# An antibody Fv against a Micromonospora sigma factor

The binder covers a mostly helical surface of a sigma factor from an unclassified Micromonospora. Arginines crowd this surface, interspersed with hydrophobic and amide side chains, and the chain's C-terminal tail lies at one edge.

Target sequence: MTYEEFADMRLAPLLRYAVMLTGDPHQAQDLVQEAMVRVQLNWRRVARADSPERYVRRMLTNLAQWVAQHPGQVNPVR

Starting Fv: VH: EVKLEESGGGLVQPGGSMKLSCAASGFPFNISPMDWVRQSPEKGLEWVAEIYIINDGVAIHYAESVKGRFTVSRDDSKSSVYLQMNSLRAEDTGIYYCSGISFLYWGQGTLVTVSA VL: QVVLTQSPGIMSASPGEKVTITCSASSSVSSIYWFQQKPGTSPKLWIYSTSNLVSGVPARFRGSGSGTSYSLTISRMEAEDAATYYCQQQDRSTITFGGGTKLEIK

The predicted pose of the binder on its target:
């Protein structure tokens, strides 16, 4: 499975998950965009996971927690 | 802002050992894959090692030229990556870079010189 | 191991010229990454996954290719584009770089 195939299939479910994590649709869009850039840059590693989707959901959870602990900081990739 | 800072380079004799450190800040280190890359005039850029978290475990891979001699490790509490280099050879001479998030971020590099 | 061969090794271009740098892989890969390096500085990721420009990279840069044949193109050379460019593959268990292309301004 390629990154493009994964993104096409999973982007909408991942956005819904990020809205649940953050409670804010704008923050959720930013987090998913950040995560998908990281996934694309690291696709060989993500594709090795038992479940790439579960890996990305964990990444979203960790990013949401990092942002909450560092208020006023911008997303470091963007 | 993202910062990566390598340290620990210097002059060492063949057969010697050296430990490099990379201190990271400005990004969520514990979810970031980290790599070591070295550079010399003779070989250009050469990937050395990767360390990342997958399936709640740590995954580590090495270039064939350093396997068995080099050990990469990480300390998430200090946001740091290390490269222990043993049995050093002249061909290990170069600038050693620490890189984050699949080569998106790079440190300034630290020079390692292996010379009799 | 996938060997990446860059061509040319060194080239010069005048301002406004179109520049093409090639990267040939010894076996098929799914994508190529490009790095820019200026003397005395660290490499910078420039293009990822063949054709995606890193944020801040000028739009005059383009990456393209598939299989064993990839290229980096600058539509109009600028003086600030003078640097060494490296290609990289990440498809195999080991990561490899090309030998570099030094691009100079005339």
């Amino acid at each position: 499975m390629t990154y493009e195939e994964f993104a096409d299939m999973r982007l909408a479910p991942l956005l819904r998950y990020a809205v649940m994590l953050t409670g804010d649709p704008h923050q959720a869009q930013d987090l998913v965009q950040e995560a998908m850039v990281r996934v694309q840059l690291n696709w060989r590693r993500v594709a090795r996971a038992d479940s790439p989707e579960r890996y990305v959901r964990r990444m979203l959870t960790n990013l949401a927690q990092w942002v909450a602990q560092h208020p006023g900081q911008v997303n470091p990739v963007r | 802002e993202v910062k990566l800072e390598e340290s620990g380079g210097g002059l060492v004799q063949p057969g010697g050992s050296m430990k490099l450190s990379c201190a990271a800040s400005g990004f969520p280190f514990n979810i970031s894959p980290m790599d070591w890359v070295r550079q010399s005039p003779e070989k250009g850029l050469e990937w050395v090692a990767e360390i990342y978290i997958i399936n709640d475990g740590v995954a580590i891979h090495y270039a064939e030229s350093v396997k068995g001699r080099f050990t990469v490790s990480r300390d998430d509490s200090k946001s740091s990556v290390y490269l222990q280099m043993n049995s050093l050879r002249a061909e290990d001479t170069g600038i050693y870079y620490c890189s984050g998030i699949s080569f998106l971020y790079w440190g300034q590099g630290t020079l390692v010189t292996v010379s009799a | 191991q996938v060997v990446l061969t860059q061509s040319p090794g060194i080239m010069s271009a005048s301002p406004g010229e179109k520049v093409t740098i090639t990267c040939s892989a010894s076996s098929s890969v799914s994508s190529i990454y490009w790095f820019q390096q200026k003397p005395g500085t660290s490499p910078k990721l420039w293009i990822y996954s063949t054709s995606n420009l890193v944020s801040g990279v000028p739009a005059r840069f383009r990456g393209s290719g598939s299989g064993t044949s990839y290229s980096l193109t600058i539509s109009r050379m600028e003086a600030e584009d003078a640097a060494t460019y490296y290609c990289q593959q990440q498809d195999r268990s080991t990561i490899t770089f090309g030998g570099g292309t030094k691009l100079e301004i005339k």

Binder residues carry H: or L: for the heavy or light chain, and target residues have no prefix. Numbering is sequential along each chain. All structures and outcomes are computed, and none has been tested experimentally. Each candidate is compared with its parent, the best design so far.

## H:N30L, H:I31L and L:S31Y

In CDR-H1, H:Ile31 rests against Met59, Asn62 and Leu63. H:Asn30 and, in CDR-L1, L:Ser31 make no steady contact. Introducing these mutations is predicted to raise binding, and the candidate becomes the parent.

H:Leu30 grazes Asn62, H:Leu31 meets Arg58 and Asn62, and L:Tyr31 hydrogen-bonds to Glu4. Tyrosine's longer reach may help, though the mutations share the credit.

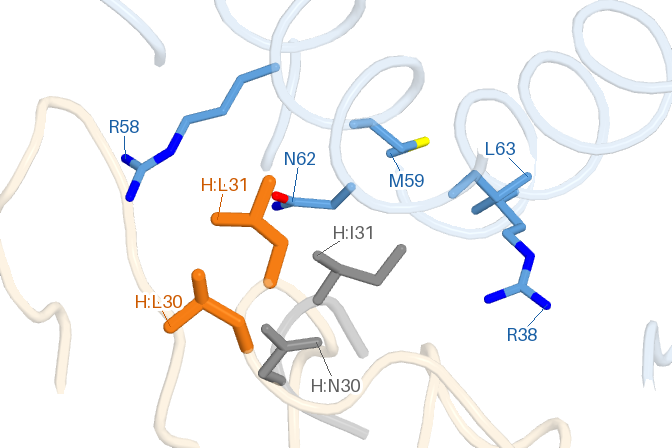
H:I31L and H:N30L near Arg58, Met59, Asn62 and Leu63, with old side chains gray, new ones orange and target residues blue. Dashes in these pictures mark polar contacts in a single prediction; the text goes by what most predictions agree on, which may be fewer bonds.

## H:L30S, L:Y33W and L:S49Y

H:Leu30 grazes Asn62, L:Tyr33 brushes Gln40 and Leu41, and L:Ser49 sits against Gln40. Per the model, these mutations probably do not alter affinity, so the parent stays.

L:Tyr49 additionally reaches Tyr3, and L:Asn52 gains a hydrogen bond to Gln40. The other replacements remain marginal contacts. Extra aromatic bulk here brings no evident net gain.

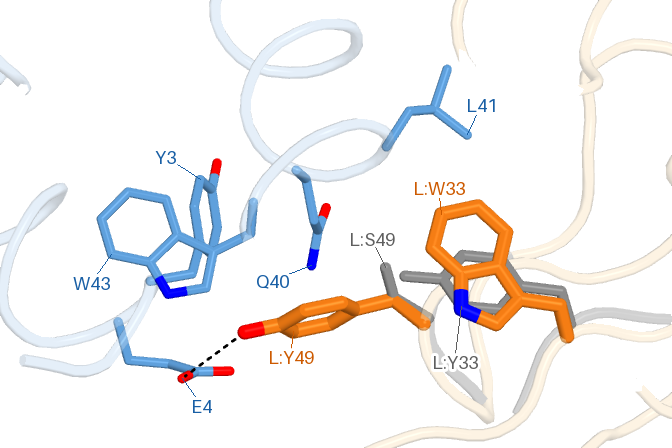
L:S49Y and L:Y33W with Tyr3, Glu4, Gln40, Leu41 and Trp43.

## H:I54E, H:N55H and H:S102L

In CDR-H2, H:Ile54 contacts Arg48 and Ala49, while H:Asn55 hydrogen-bonds to the Asp50 backbone. H:Ser102, in CDR-H3, bonds to the Leu41 backbone. The predicted outcome is a greatly destabilized complex, and the candidate is dropped.

The binder cannot be placed reliably, so its new contacts are unknown. Leucine may crowd the serine's site, but either CDR-H2 mutation could also be responsible.

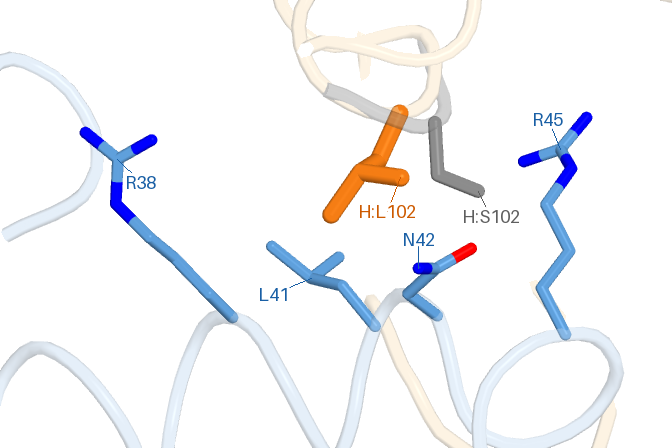
H:S102L with Arg38, Leu41, Asn42 and Arg45.

## H:F27L

H:Phe27, in CDR-H1, only skims Trp66. As far as predicted binding goes, leucine is detrimental, and phenylalanine stays.

H:Leu27 skims Trp66 too, so the contacts do not explain the loss. The ring may support the loop's shape.

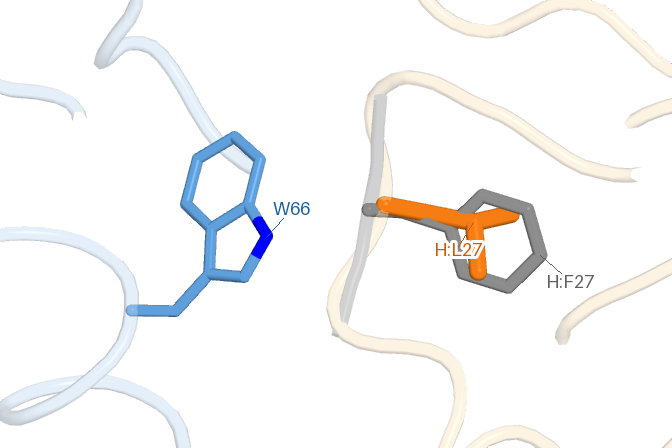
H:F27L beside Trp66.

## H:L31Q, H:I53Q and L:Q90Y

H:Leu31 lies against Arg58 and Asn62, H:Ile53 brushes Tyr55 and Arg58, and the backbone of L:Gln90 hydrogen-bonds to Arg44. With these mutations, the complex is expected to form far less readily, and the parent stands.

H:Gln31 bonds to Asn62 and L:Tyr90 to the Leu41 backbone. However, H:Ile54 loses Arg48 and Ala49, H:Asn55 loses its Asp50 bond, and H:Asp56 approaches the like-charged Asp50. Disturbing CDR-H2 plausibly outweighs the new bonds.

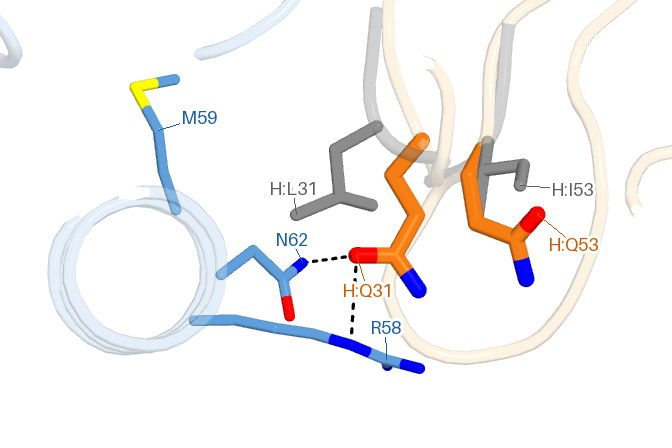
H:L31Q and H:I53Q with Arg58, Met59 and Asn62.

## L:I95E

L:Ile95, in CDR-L3, leans on Arg44. Introducing glutamate is predicted to leave binding essentially intact, and it is not kept.

L:Glu95 forms salt bridges with Arg44 and Arg45. Heavy-chain carboxylates already pair with these arginines, so another may barely repay the cost of shedding its water.

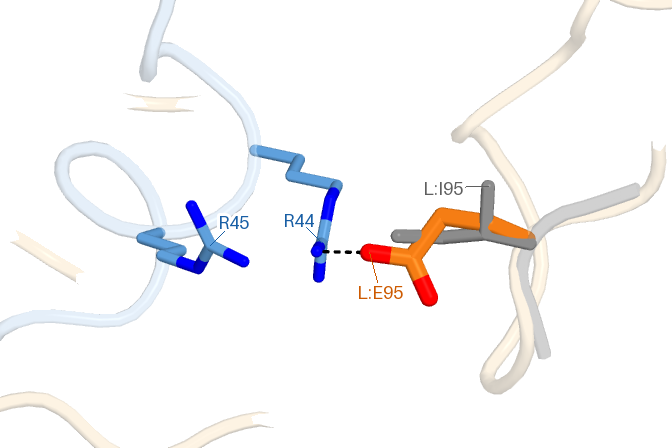
L:I95E with Arg44 and Arg45.

## L:N52L

L:Asn52, in CDR-L2, lightly touches Gln40. Per the model, leucine probably makes little difference to affinity, and the parent stays.

L:Leu52 is equally peripheral, which may explain the tolerance. Elsewhere, H:Val2 and H:Tyr105 pick up contacts with Pro76, without evident benefit.

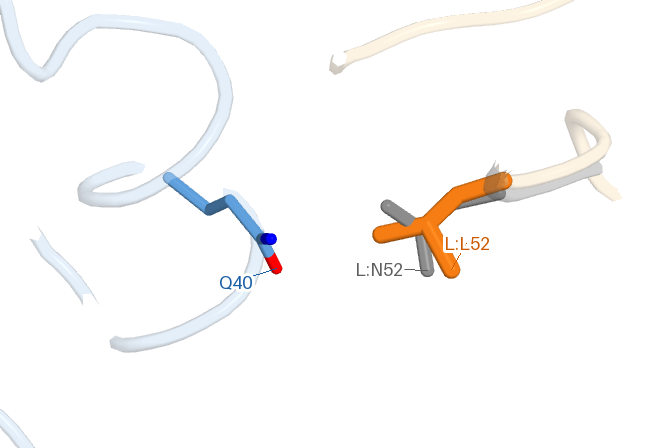
L:N52L beside Gln40.

## H:I101T, L:N52M and L:D91S

H:Ile101 rests on Arg38, L:Asn52 grazes Gln40, and L:Asp91 has no steady partner. The computed outcome is a more stable complex, making this candidate the parent.

H:Thr101 keeps the Arg38 contact, and L:Met52 brushes Gln40 and Arg78. The backbone hydrogen bond to Arg44 passes from L:Gln90 to L:Ser91. CDR-L3 may sit better, or threonine may suit its charged neighbor, but neither effect is isolated.

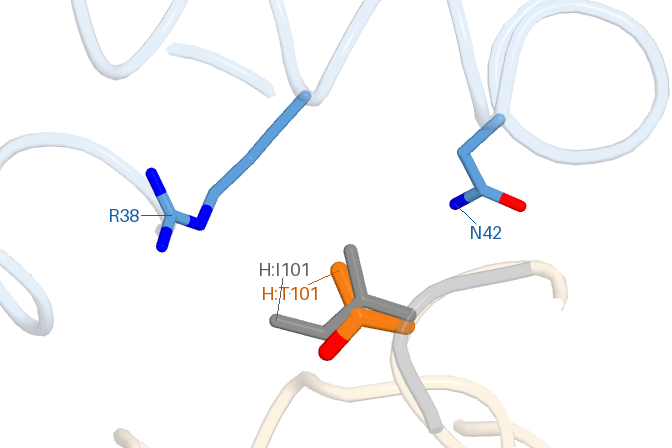
H:I101T with Arg38 and Asn42.

## H:G26S, L:Y48I and L:S55R

H:Gly26 skims Trp66. The framework residue L:Tyr48 spans Val37, Gln40, Leu41 and Val77, while L:Ser55 contacts Val77 and Arg78. For predicted binding, this combination is detrimental, and it is discarded.

L:Arg55 retains a backbone bond with Val77 and contacts Pro76 and Arg78. L:Ile48 reaches only Leu41, and H:Thr101 loses Arg38. Losing the broad tyrosine ring is a plausible cause.

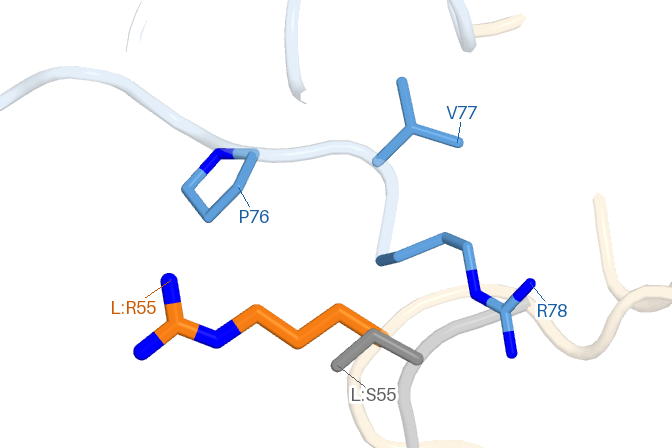
L:S55R with Pro76, Val77 and Arg78.

## H:I53V, L:Y48L and L:S49R

H:Ile53 brushes Tyr55 and Arg58, L:Tyr48 covers the patch around Leu41, and L:Ser49 meets Gln40. After these mutations, the modelled complex forms less readily, so the parent remains.

L:Arg49 gains a salt bridge with Glu4 and a bond to the Gln40 backbone, but L:Leu48 holds only Leu41. The new polar contacts may not compensate for that reduced coverage.

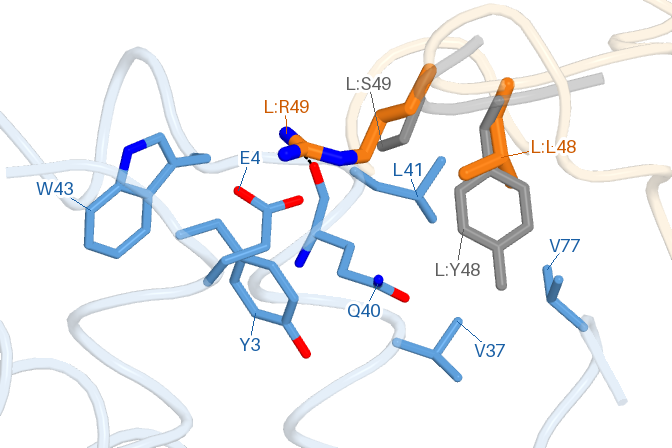
L:Y48L and L:S49R with Tyr3, Glu4, Val37, Gln40, Leu41 and Val77.

## H:I53L, H:S102A and L:L53F

H:Ile53 grazes Tyr55 and Arg58, and L:Leu53 grazes Arg78. H:Ser102 nestles against Leu41 and Asn42, bonding to the Leu41 backbone. Introducing these mutations should leave predicted binding about level, and none is kept.

H:Ala102 preserves the packing without the hydrogen bond, suggesting that small size matters more than the hydroxyl. CDR-H2 trades contacts at Arg48 and Ala49 for others at Ser51, Arg54, Tyr55 and Arg58. L:Phe53 stays peripheral.

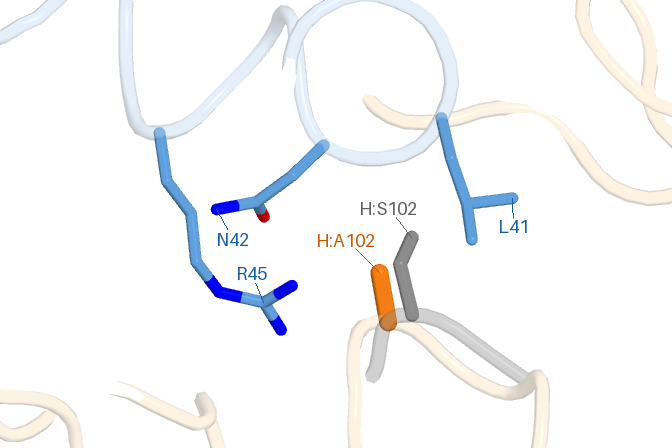
H:S102A with Leu41, Asn42 and Arg45.

## H:L31Y

In this parent, H:Leu31 contacts Arg58 and Met59. Per the model, tyrosine probably boosts affinity, and the candidate becomes the parent.

H:Tyr31 spreads across Tyr55, Arg58, Met59 and Asn62. Nearby, H:Pro28 gains Leu63 and H:Leu30 settles against Asn62, while H:Ser102 shifts its hydrogen bond from Leu41 to Asn42. The gain belongs to this mutation alone, likely because a flat ring covers the mixed polar and hydrophobic patch more fully.

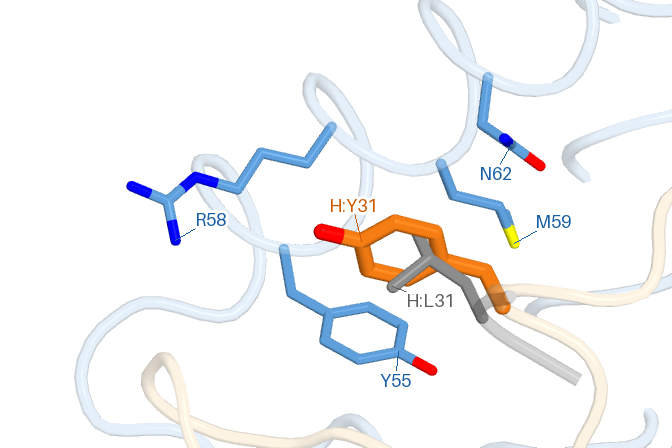
H:L31Y with Tyr55, Arg58, Met59 and Asn62.

## H:L30W, H:D56N and L:Y48L

H:Leu30 lies against Asn62, H:Asp56 forms salt bridges with Arg54 and Arg58, and L:Tyr48 contacts Gln40 and Leu41. The predicted outcome is severe destabilization, and the candidate is set aside.

H:Trp30 and L:Leu48 keep their partners, whereas H:Asn56 has no steady contact. The missing charge is the clearest suspect, although every candidate replacing L:Tyr48 has also fared worse.

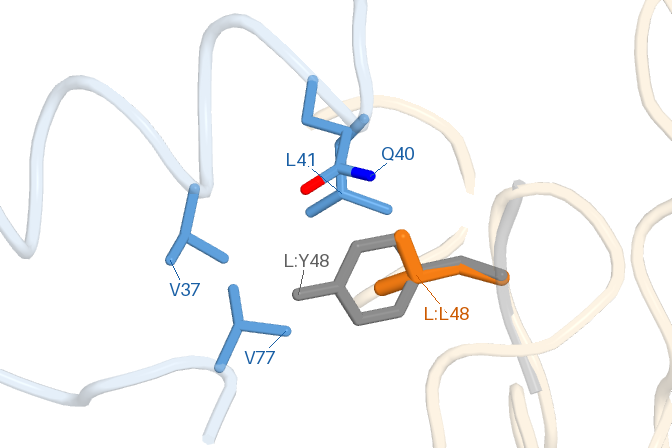
L:Y48L with Val37, Gln40, Leu41 and Val77.

## H:P28F, H:S102L and L:R92K

H:Pro28 rests on Leu63 and Trp66, H:Ser102 hydrogen-bonds to Asn42 and Arg45, and the L:Arg92 backbone bonds to Arg44 and Arg48. As far as modelled binding goes, these mutations are highly detrimental, and the parent stays.

No dependable binding geometry emerges. H:S102L has now accompanied this result twice, consistent with crowding, though removing the proline could also disrupt CDR-H1.

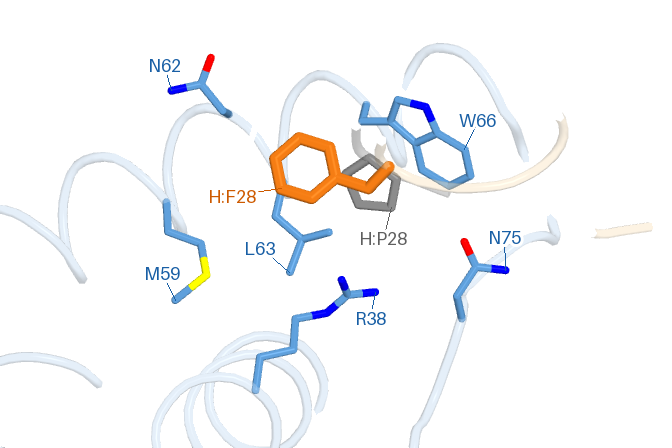
H:P28F with Arg38, Met59, Asn62, Leu63 and Trp66.

## H:S102D

H:Ser102 sits against Leu41 and bonds to Asn42 and Arg45. With aspartate there, the complex is predicted to form less readily, so serine stays.

H:Asp102 makes a salt bridge with Arg45, but CDR-H1 loses contacts with Asn42, Asn62 and Leu63. Taken with the alanine and leucine candidates, this suggests a tight site suited to small, neutral residues.

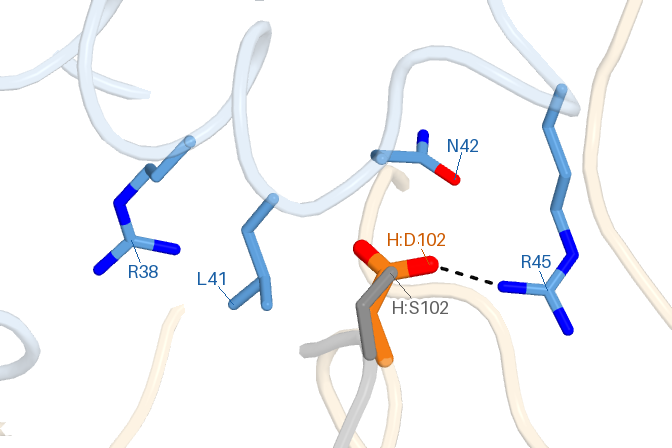
H:S102D with Arg38, Leu41, Asn42 and Arg45.

## H:G26L, H:F27L and H:P28R

H:Gly26 and H:Phe27 skim Trp66, while H:Pro28 lies against Leu63 and Trp66. Introducing these mutations is predicted to lower binding sharply, and they are not kept.

The binder's position is too uncertain to assign contacts. H:F27L is already unfavorable alone, and replacing both glycine and proline may further distort the loop.

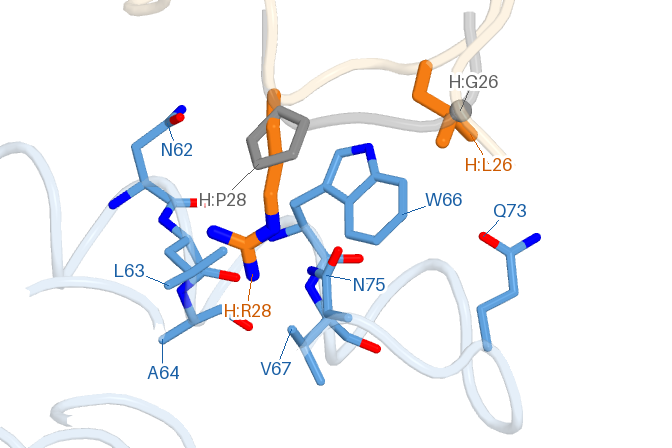
H:P28R and H:G26L, laid onto the parent's pose, with Asn62, Leu63, Ala64, Trp66 and Val67.

## The resulting design

The best design is the H:L31Y candidate. Relative to the start, it carries H:N30L, H:I31Y, H:I101T, L:S31Y, L:N52M and L:D91S. Its predicted binding is far better, and its interface is modelled with confidence.

Final Fv: VH: EVKLEESGGGLVQPGGSMKLSCAASGFPFLYSPMDWVRQSPEKGLEWVAEIYIINDGVAIHYAESVKGRFTVSRDDSKSSVYLQMNSLRAEDTGIYYCSGTSFLYWGQGTLVTVSA VL: QVVLTQSPGIMSASPGEKVTITCSASSSVSYIYWFQQKPGTSPKLWIYSTSMLVSGVPARFRGSGSGTSYSLTISRMEAEDAATYYCQQQSRSTITFGGGTKLEIK

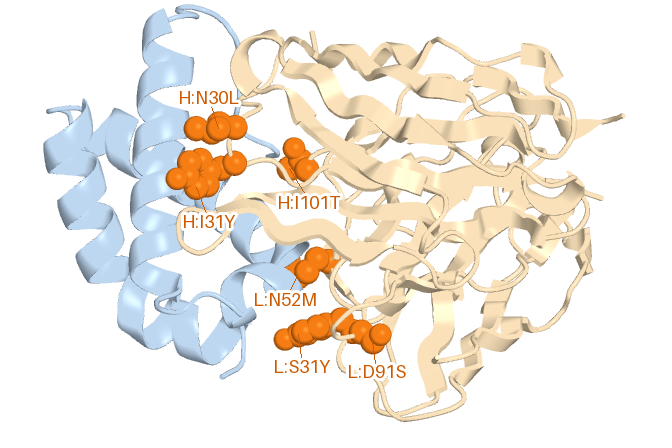
The final complex, with the target pale blue, the binder pale orange and side chains that differ from the start as orange spheres.

## What this target wants from a binder

The predictions favor broad aromatic coverage of the helices. H:Tyr31, over Tyr55, Arg58, Met59 and Asn62, has the most direct support. L:Tyr48, against Gln40 and Leu41, also appears worth keeping, though it is never mutated alone.

The favored design meets the arginines with well-placed carboxylates: H:Asp35 at Arg45, H:Glu50 at Arg44 and Arg45, and H:Asp56 at Arg54 and Arg58. The CDR-L3 backbone adds hydrogen bonds to Arg44 and Arg48, and L:Tyr31 reaches Glu4. H:Ile54 and H:Asn55 hold the stretch from Arg48 to Asp50.

The predictions also favor a small, neutral residue at H:102, and retaining H:Phe27 and probably H:Pro28 near Trp66. They argue against bulk or charge at H:102, aliphatic replacements at L:48 and, more tentatively, neutralizing H:Asp56. A new salt bridge alone is no reason to keep a mutation: even on this arginine-rich surface, an added carboxylate gives no predicted gain at L:95 and a loss at H:102.